# Antibody Fv variants against a Cantharellales cupin protein

The starting design was an antibody Fv modelled across strands and loops of an (S)-ureidoglycine aminohydrolase cupin domain-containing protein from Cantharellales. All structures and binding changes here were computed, not measured.

Target sequence, possibly a single domain: MRGGQLTISWLRITLIAIKLPVTNQINAGAQANFPLPNIGPGAALDDVFTSKDEDKPISGGLFTMVKADEPLVYTYGYHELKIILEGEIHLEDAAKPGEVIKAKAGDVLRIEKGTTVKFTSPTQGKGV

Starting Fv: VH: QVQLQESGPGLVKPSETLSLTCTVSGFSRGSFNVHWVRQAPGKGLEWLGVINKFGIADYNTPFTSRLTISVDTSKNQFSLKLSSVTAADTAVYYCARELPNGLEHWGQGTLVTVSS VL: EIVLTQSPDFQSVTPKEKVTITCRASQSVLLNLHWYQQKPDQSPKLLIKHVSQLQSGIPSRFSGSGSGTDFTLTINSLEAEDAATYYCQQLYSTKSTFGQGTKLEIK

Co-folded model of the target and the binder:
């Protein structure tokens, strides 16, 4: 019944302050400057940081879209939280054709493991 | 340009463990899954398993008791171990990199013969 | 397990003719159906991703269609270099499967 419903939330990486000092890292200006390889029609993606936690790993990365003749189709093998930083990104759950989510800057998305999503943009978009 | 290269012994004795390494070179940034696929001589492609960016693997059901796929992300090296091999495990073994969600880059394959 | 059944197993075709290869899934795979070409002694090569998305460098005479359970690979004007074995693959399940293959020969 449920599948492909996208909800808004955002995930942050938090230091564990009660242990040995943890080396914090920054990728300054990443939104504008982090290079992204193409992964499909009009789409580029890469991870900026990935945790080394074997039990509950987390990655934070950047995703961009431009208008293209075909959607990026992606089947998720993991859960994802995404915030749209710029422009518009449209999402359609392949299991619920015609139900298009039109996300814009400031929106937060939740994508469930096992979902096949068609991504498009009428112009361009960027998220993290 | 991303390149994958399988390596390991070409001959394995029955009942022993087949062990292969896939080395990924070229700049492969971003999330990627690595798959193992084999092909017995004159036969079709058989999917063995996959490992995701978090090092979590899944296996084709007949192989779940004998197959281990792992990764050393510091070396971009992926390993396959198949225990208790028989002549039926003789095949060309491929590693392949998935980009949403097709196997876009394949190694050249390495023939493993299981023979006493 | 999702079984993919290709048809035909083998086809001999004259150059310039249209070739159609089918793939039927035992249950819906939505859009997660991909096509590969394999020539003798070579690794498979991805032709079409997600039913109909032609990969870069693949000639436009190749096309794909279908949805759900029934899929088709079409070669619109066959060339001699297209002699190969063709496979469909589903990646809808976390456990992928391949079709049994379709061998295509010229003449």
């Amino acid at each position: 019944m449920r599948g492909g419903q996208l909800t808004i939330s955002w995930l942050r990486i938090t230091l564990i302050a009660i242990k040995l000092p943890v080396t914090n890292q920054i990728n300054a200006g990443a939104q504008a400057n982090f290079p992204l390889p193409n992964i499909g029609p009009g789409a580029a993606l890469d991870d900026v940081f990935t945790s080394k936690d074997e039990d509950k790993p987390i990655s934070g990365g950047l995703f961009t879209m431009v208008k293209a003749d075909e959607p990026l189709v992606y089947t998720y093998g993991y859960h994802e939280l995404k915030i749209i930083l710029e422009g518009e990104i449209h999402l359609e759950d392949a299991a619920k054709p015609g139900e298009v989510i039109k996300a814009k800057a400031g929106d937060v998305l939740r994508i469930e493991k096992g979902t096949t999503v068609k991504f498009t943009s009428p112009t361009q978009g960027k998220g993290v | 340009q991303v390149q994958l290269q399988e390596s390991g012994p070409g001959l394995v004795k029955p009942s022993e463990t087949l062990s292969l390494t896939c080395t990924v070179s070229g700049f492969s940034r971003g999330s990627f899954n690595v798959h193992w696929v084999r092909q017995a001589p004159g036969k079709g492609l058989e999917w063995l398993g996959v490992i995701n960016k978090f090092g979590i693997a899944d296996y084709n059901t007949p192989f779940t008791s004998r197959l281990t796929i792992s990764v050393d992300t510091s070396k971009n090296q992926f390993s396959l171990k198949l225990s208790s091999v028989t002549a039926a495990d003789t095949a060309v073994y491929y590693c392949a990199r998935e980009l949403p969600n097709g196997l876009e880059h394949w190694g050249q394959g390495t023939l493993v013969t299981v023979s006493s | 397990e999702i079984v993919l059944t290709q048809s035909p197993d083998f086809q001999s075709v004259t150059p310039k003719e249209k070739v159609t290869i089918t793939c039927r899934a035992s249950q819906s795979v939505l859009l997660n159906l991909h096509w590969y070409q394999q020539k003798p002694d070579q690794s498979p090569k991805l032709l079409i991703k997600h039913v109909s998305q032609l990969q870069s460098g693949i000639p436009s005479r190749f096309s794909g269609s279908g949805s759900g359970t029934d899929f088709t690979l079409t070669i619109n004007s066959l060339e001699a270099e297209d002699a190969a074995t063709y496979y469909c693959q589903q990646l809808y399940s976390t456990k992928s499967t391949f079709g049994q293959g379709t061998k295509l020969e010229i003449k």

Numbering runs sequentially along each chain. At the start, heavy Arg29 and Lys53 formed salt bridges with target Asp46 and Asp47, respectively, and heavy Phe54 lay against target Pro57 and Ile58. Heavy CDR-H3 met target Ile39, Tyr74 and Thr75, while the light chain reached target Glu70, Pro71, Val73, Thr75 and Thr116. Each design was made from the best one so far, called the parent sequence.

## Heavy p.Asn101Gln

Heavy Asn101, in CDR-H3, rested against target Thr75 and hydrogen-bonded to its backbone. With glutamine there, the Fv was predicted to bind more loosely than the parent sequence. No reliable pose emerged, but the extra methylene may have pushed the amide past its partner.

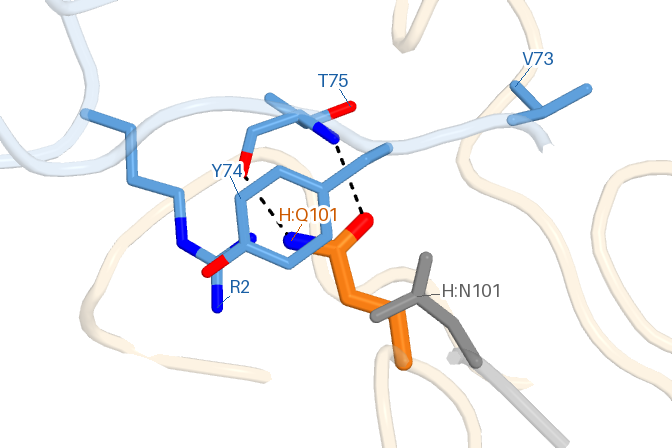
Heavy p.Asn101Gln, with the old side chain gray, the new one orange, and target Val73, Tyr74 and Thr75 blue. Each close-up shows one of several predicted models, with close polar atoms joined by dashes; the discussion ignores those that don't recur across predictions.

## Heavy p.Gly55Arg and light p.Leu91Ala

Heavy Gly55, in CDR-H2, had no consistent target contact, and light Leu91, in CDR-L3, only grazed target Thr75. The double variant was predicted to associate more readily and became the parent sequence.

Heavy Arg55 hydrogen-bonded to the backbone of target Lys52, light Ala91 made no lasting contact, and heavy Leu99 settled against target Ile39. Either the added bond or the room left by the smaller alanine could have helped; neither mutation was tried alone.

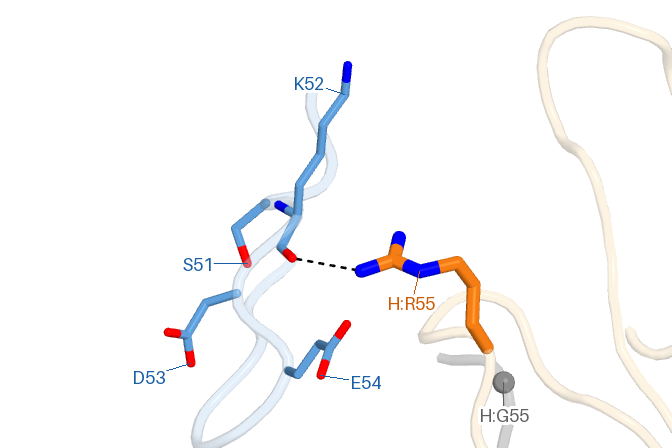
Heavy p.Gly55Arg with target Ser51, Lys52, Asp53 and Glu54.

## Light p.Leu31Arg

Light Leu31, in CDR-L1, sat against target Val73 and Ala94. The arginine variant was expected to bind far less avidly than the parent sequence. It could not be placed with confidence. Plausibly, a long cation suited neither this nonpolar patch nor the nearby target Lys118.

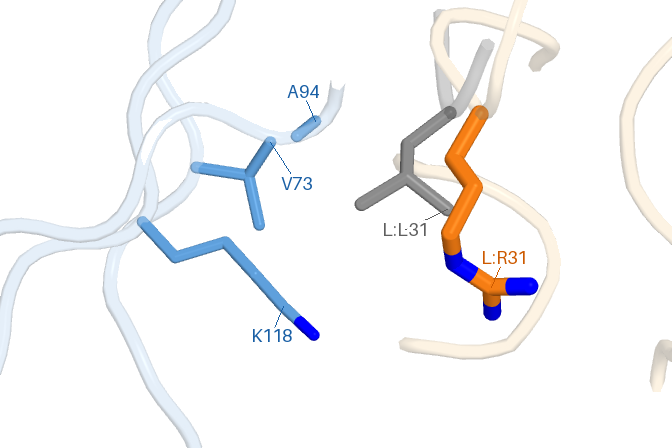
Light p.Leu31Arg laid onto the parent's pose, with target Val73, Ala94 and Lys118.

## Heavy p.Phe54Tyr

Heavy Phe54, in CDR-H2, nestled among target Thr50, Pro57, Ile58, Ser59 and Tyr78. The prediction for tyrosine was reduced binding. The new ring kept only target Pro57 and Ile58, and heavy Arg55 lost its bond to target Lys52. The added hydroxyl probably kept the ring from seating fully.

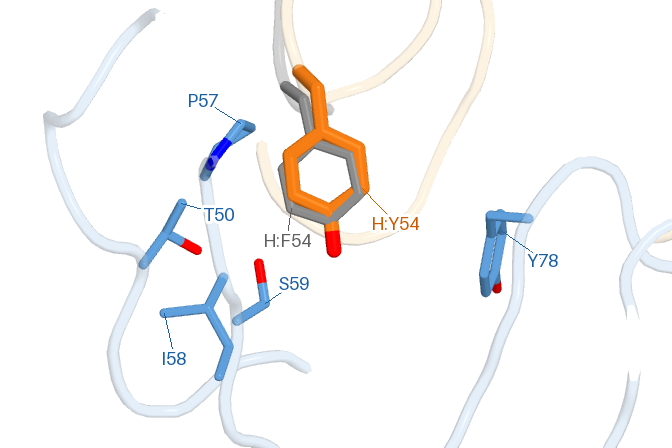
Heavy p.Phe54Tyr with target Thr50, Pro57, Ile58, Ser59 and Tyr78.

## Heavy p.Phe54His and heavy p.Arg55Asn

This design replaced the same phenylalanine along with heavy Arg55, which bonded to the target Lys52 backbone. The Fv was computed to bind far more loosely, and its placement was uncertain. A smaller, more polar ring and a shorter neighbour may each have loosened CDR-H2, though their shares could not be separated.

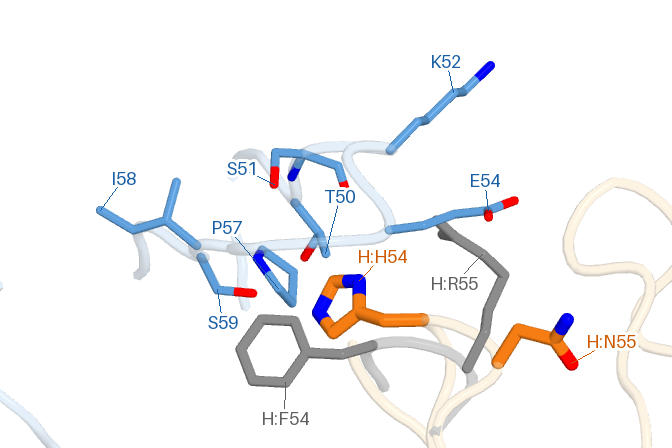
Heavy p.Phe54His and p.Arg55Asn laid onto the parent's pose, with target Thr50, Lys52, Pro57 and Ile58.

## Heavy p.Asn101Ser and light p.Leu31Glu

Heavy Asn101 held the backbone of target Thr75, while light Leu31 covered target Val73 and Ala94. The variant was modelled as associating less readily than the parent sequence.

Light Glu31 formed a salt bridge with target Lys118, and heavy Arg29 came to lie against target Asp46. However, heavy Ser101 had no stable contact, and heavy Phe54 left target Thr50. The new charge pair apparently did not repay the lost hydrogen bond and nonpolar contacts.

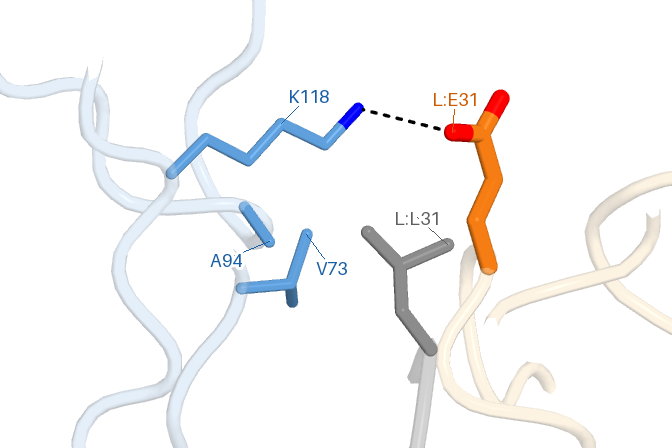
Light p.Leu31Glu with target Val73, Ala94 and Lys118.

## Light p.Asn32Ser

Light Asn32, in CDR-L1, hydrogen-bonded to target Thr75 on a strand. The serine variant was expected to bind more avidly and was carried forward as the parent sequence.

Serine kept the bond, while heavy Lys53 gained close contact with target Asp47, and heavy Asn101 with target Tyr74. Making the same bond with a shorter side chain may have let the Fv sit closer.

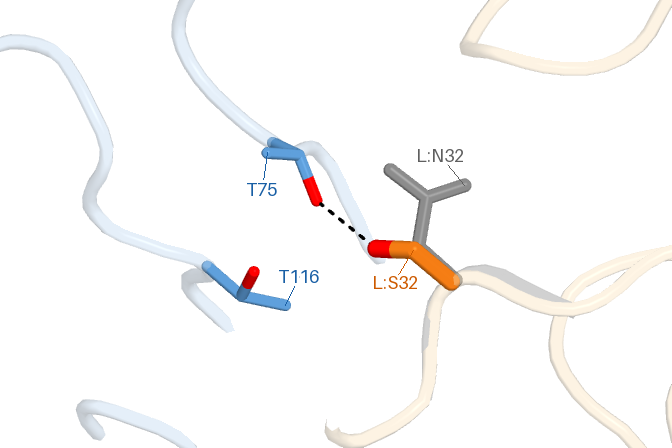
Light p.Asn32Ser with target Thr75 and Thr116.

## Heavy p.Lys53Tyr

Heavy Lys53, in CDR-H2, formed a salt bridge with target Asp47 and lay along target Ser59 and Tyr78. Tyrosine was predicted to reduce binding greatly. It found no steady partner, although heavy Ile56 picked up target Pro57. Losing the charge pair and its surrounding contacts was the likely cause.

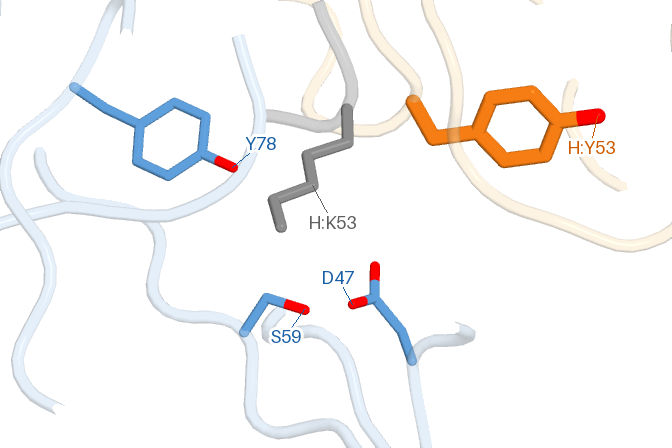
Heavy p.Lys53Tyr with target Asp47, Ser59 and Tyr78.

## Heavy p.Arg29Tyr and light p.Lys49Phe

In this parent sequence, heavy Arg29 of CDR-H1 leaned on target Pro35 and Pro37, and light Lys49, in the framework, brushed target Ile39. With both made aromatic, the Fv was predicted to bind far more loosely. Both changes removed a positive charge, but no dependable pose showed which mattered.

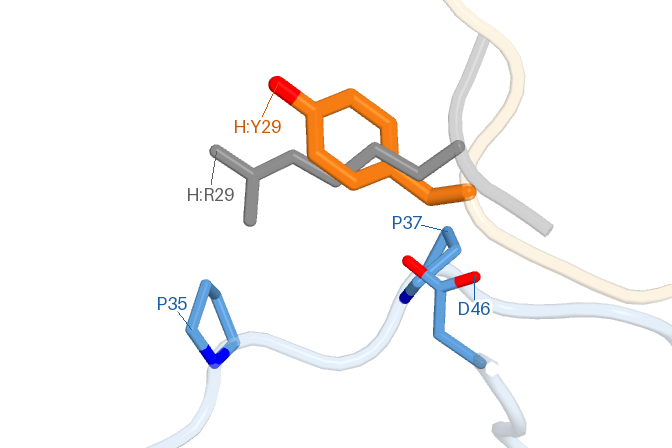
Heavy p.Arg29Tyr with target Pro35, Pro37 and Asp46.

## Heavy p.Pro100Ile

Heavy Pro100, in CDR-H3, fitted against target Ile39 and Tyr74. The isoleucine variant was computed to associate less readily.

Isoleucine kept both contacts, and light His50 gained a hydrogen bond to the target Val73 backbone. Yet heavy Phe32 left target Ile39, and heavy Lys53 fitted less closely to target Asp47. Proline's rigidity may have held the loop in a shape that suited its neighbours.

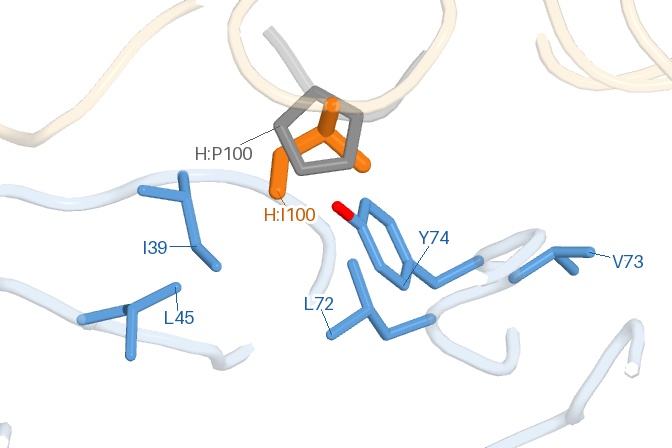
Heavy p.Pro100Ile with target Ile39, Leu45, Val73 and Tyr74.

## Light p.Ser32Tyr

Light Ser32 hydrogen-bonded to target Thr75. The tyrosine variant was expected to bind far less avidly than the parent sequence. No trustworthy pose was obtained, but the ring probably needed more room than this position offered.

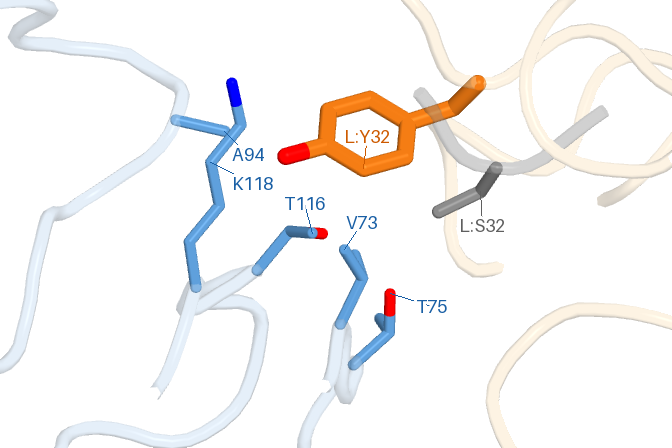
Light p.Ser32Tyr with target Val73, Thr75, Thr116 and Lys118.

## Light p.Ser32Thr and light p.Gln53Ile

Light Ser32 bonded to target Thr75, and light Gln53, in CDR-L2, to the backbone of target Pro71. The predicted effect of replacing both was reduced binding.

Light Thr32 preserved its bond, whereas light Ile53 merely skimmed target Glu70, Pro71 and Val73. Heavy Lys53 also lost its snug fit to target Asp47. The missing backbone bond, threonine's extra methyl group, or both could have been responsible.

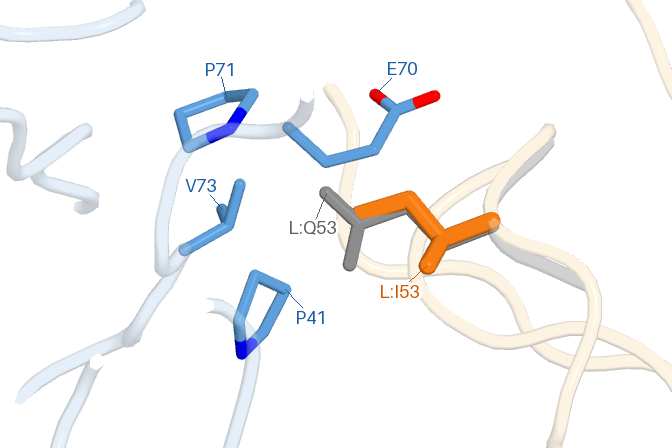
Light p.Gln53Ile with target Pro41, Glu70, Pro71 and Val73.

## Heavy p.Arg55Asp and light p.Tyr92Trp

Heavy Arg55 by now only grazed target Lys52 and Glu54, and light Tyr92, in CDR-L3, brushed target Thr75 and Thr116. The mutated Fv was predicted to bind far more loosely.

Heavy Asp55 formed a salt bridge with target Lys52, and light Trp92 stayed in faint contact. The pose shifted, costing the close contacts of heavy Phe32 with target Ile39 and heavy Lys53 with target Asp47. Either the new charge pair or the larger ring may have drawn the Fv out of position.

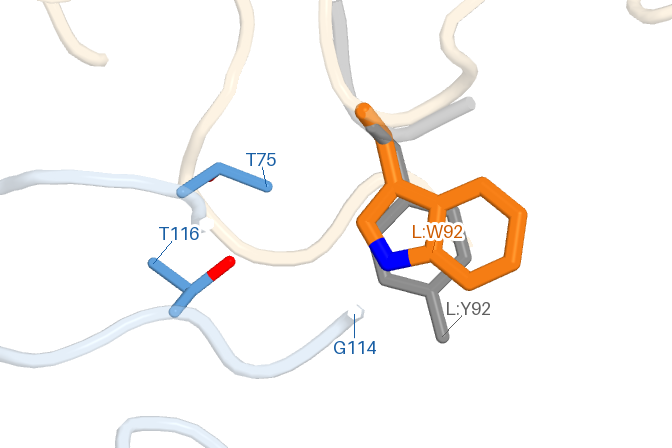
Light p.Tyr92Trp with target Thr75, Gly114 and Thr116.

## Heavy p.Arg29Tyr

Heavy Arg29, lying against target Pro35 and Pro37, was changed alone here. The variant was predicted to associate about as readily as the parent sequence, which was retained.

Tyrosine made no persistent contact, and heavy Lys53 fitted less closely to target Asp47, so the contacts did not explain the tolerance. The result suggested that the earlier double variant had suffered from light p.Lys49Phe, alone or in combination.

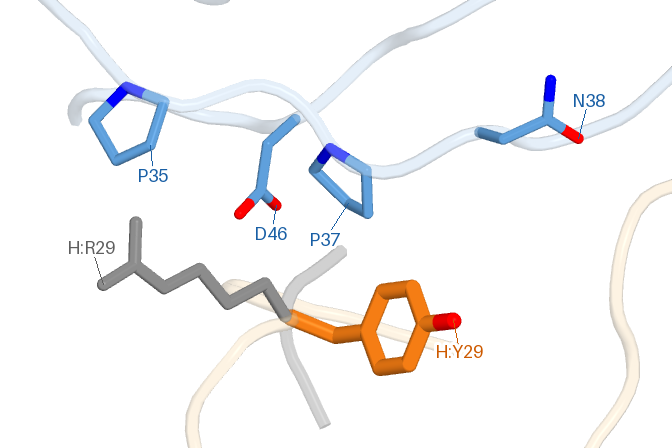
Heavy p.Arg29Tyr with target Pro35, Pro37, Asn38 and Asp46.

## Heavy p.Gly55Arg with light p.Asn32Ser and p.Leu91Ala

The best design overall carried these three mutations. Its predicted binding was far better than that of the starting Fv, and its interface was modelled with moderate confidence.

Final Fv: VH: QVQLQESGPGLVKPSETLSLTCTVSGFSRGSFNVHWVRQAPGKGLEWLGVINKFRIADYNTPFTSRLTISVDTSKNQFSLKLSSVTAADTAVYYCARELPNGLEHWGQGTLVTVSS VL: EIVLTQSPDFQSVTPKEKVTITCRASQSVLLSLHWYQQKPDQSPKLLIKHVSQLQSGIPSRFSGSGSGTDFTLTINSLEAEDAATYYCQQAYSTKSTFGQGTKLEIK

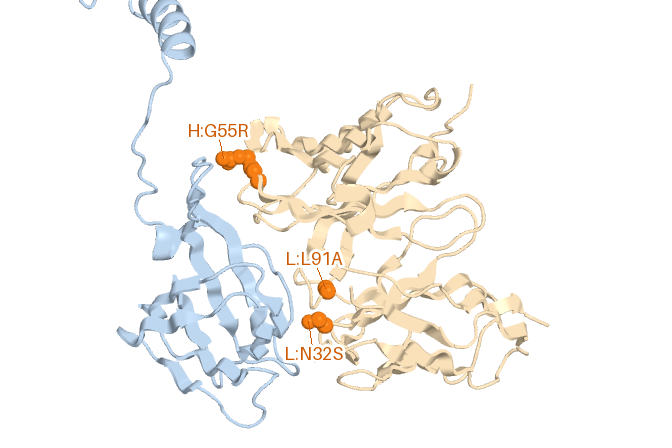
The final complex, with the target pale blue, the binder pale orange and side chains differing from the start as orange spheres.

## What the predictions favored

On the heavy chain, the predictions favored lysine at 53 to pair with target Asp47, and phenylalanine at 54 to fill the patch around target Pro57 and Ile58. In CDR-H3 they preferred a rigid proline at 100 against target Ile39 and Tyr74, and asparagine at 101 to meet the target Thr75 backbone.

On the light chain, they favored a small hydrogen-bonding serine at 32 and a nonpolar leucine at 31. Support for light Lys49, Gln53 and Ala91, and for heavy Arg55, rested on paired mutations. Heavy position 29 tolerated tyrosine.

They disfavored bulk at light 32, positive charge at light 31, more polar rings at heavy 54 and tyrosine at heavy 53. Both designs that gained a salt bridge to a target lysine lost other contacts and were predicted to bind more weakly, which argued against trading the existing fit for a new charge pair.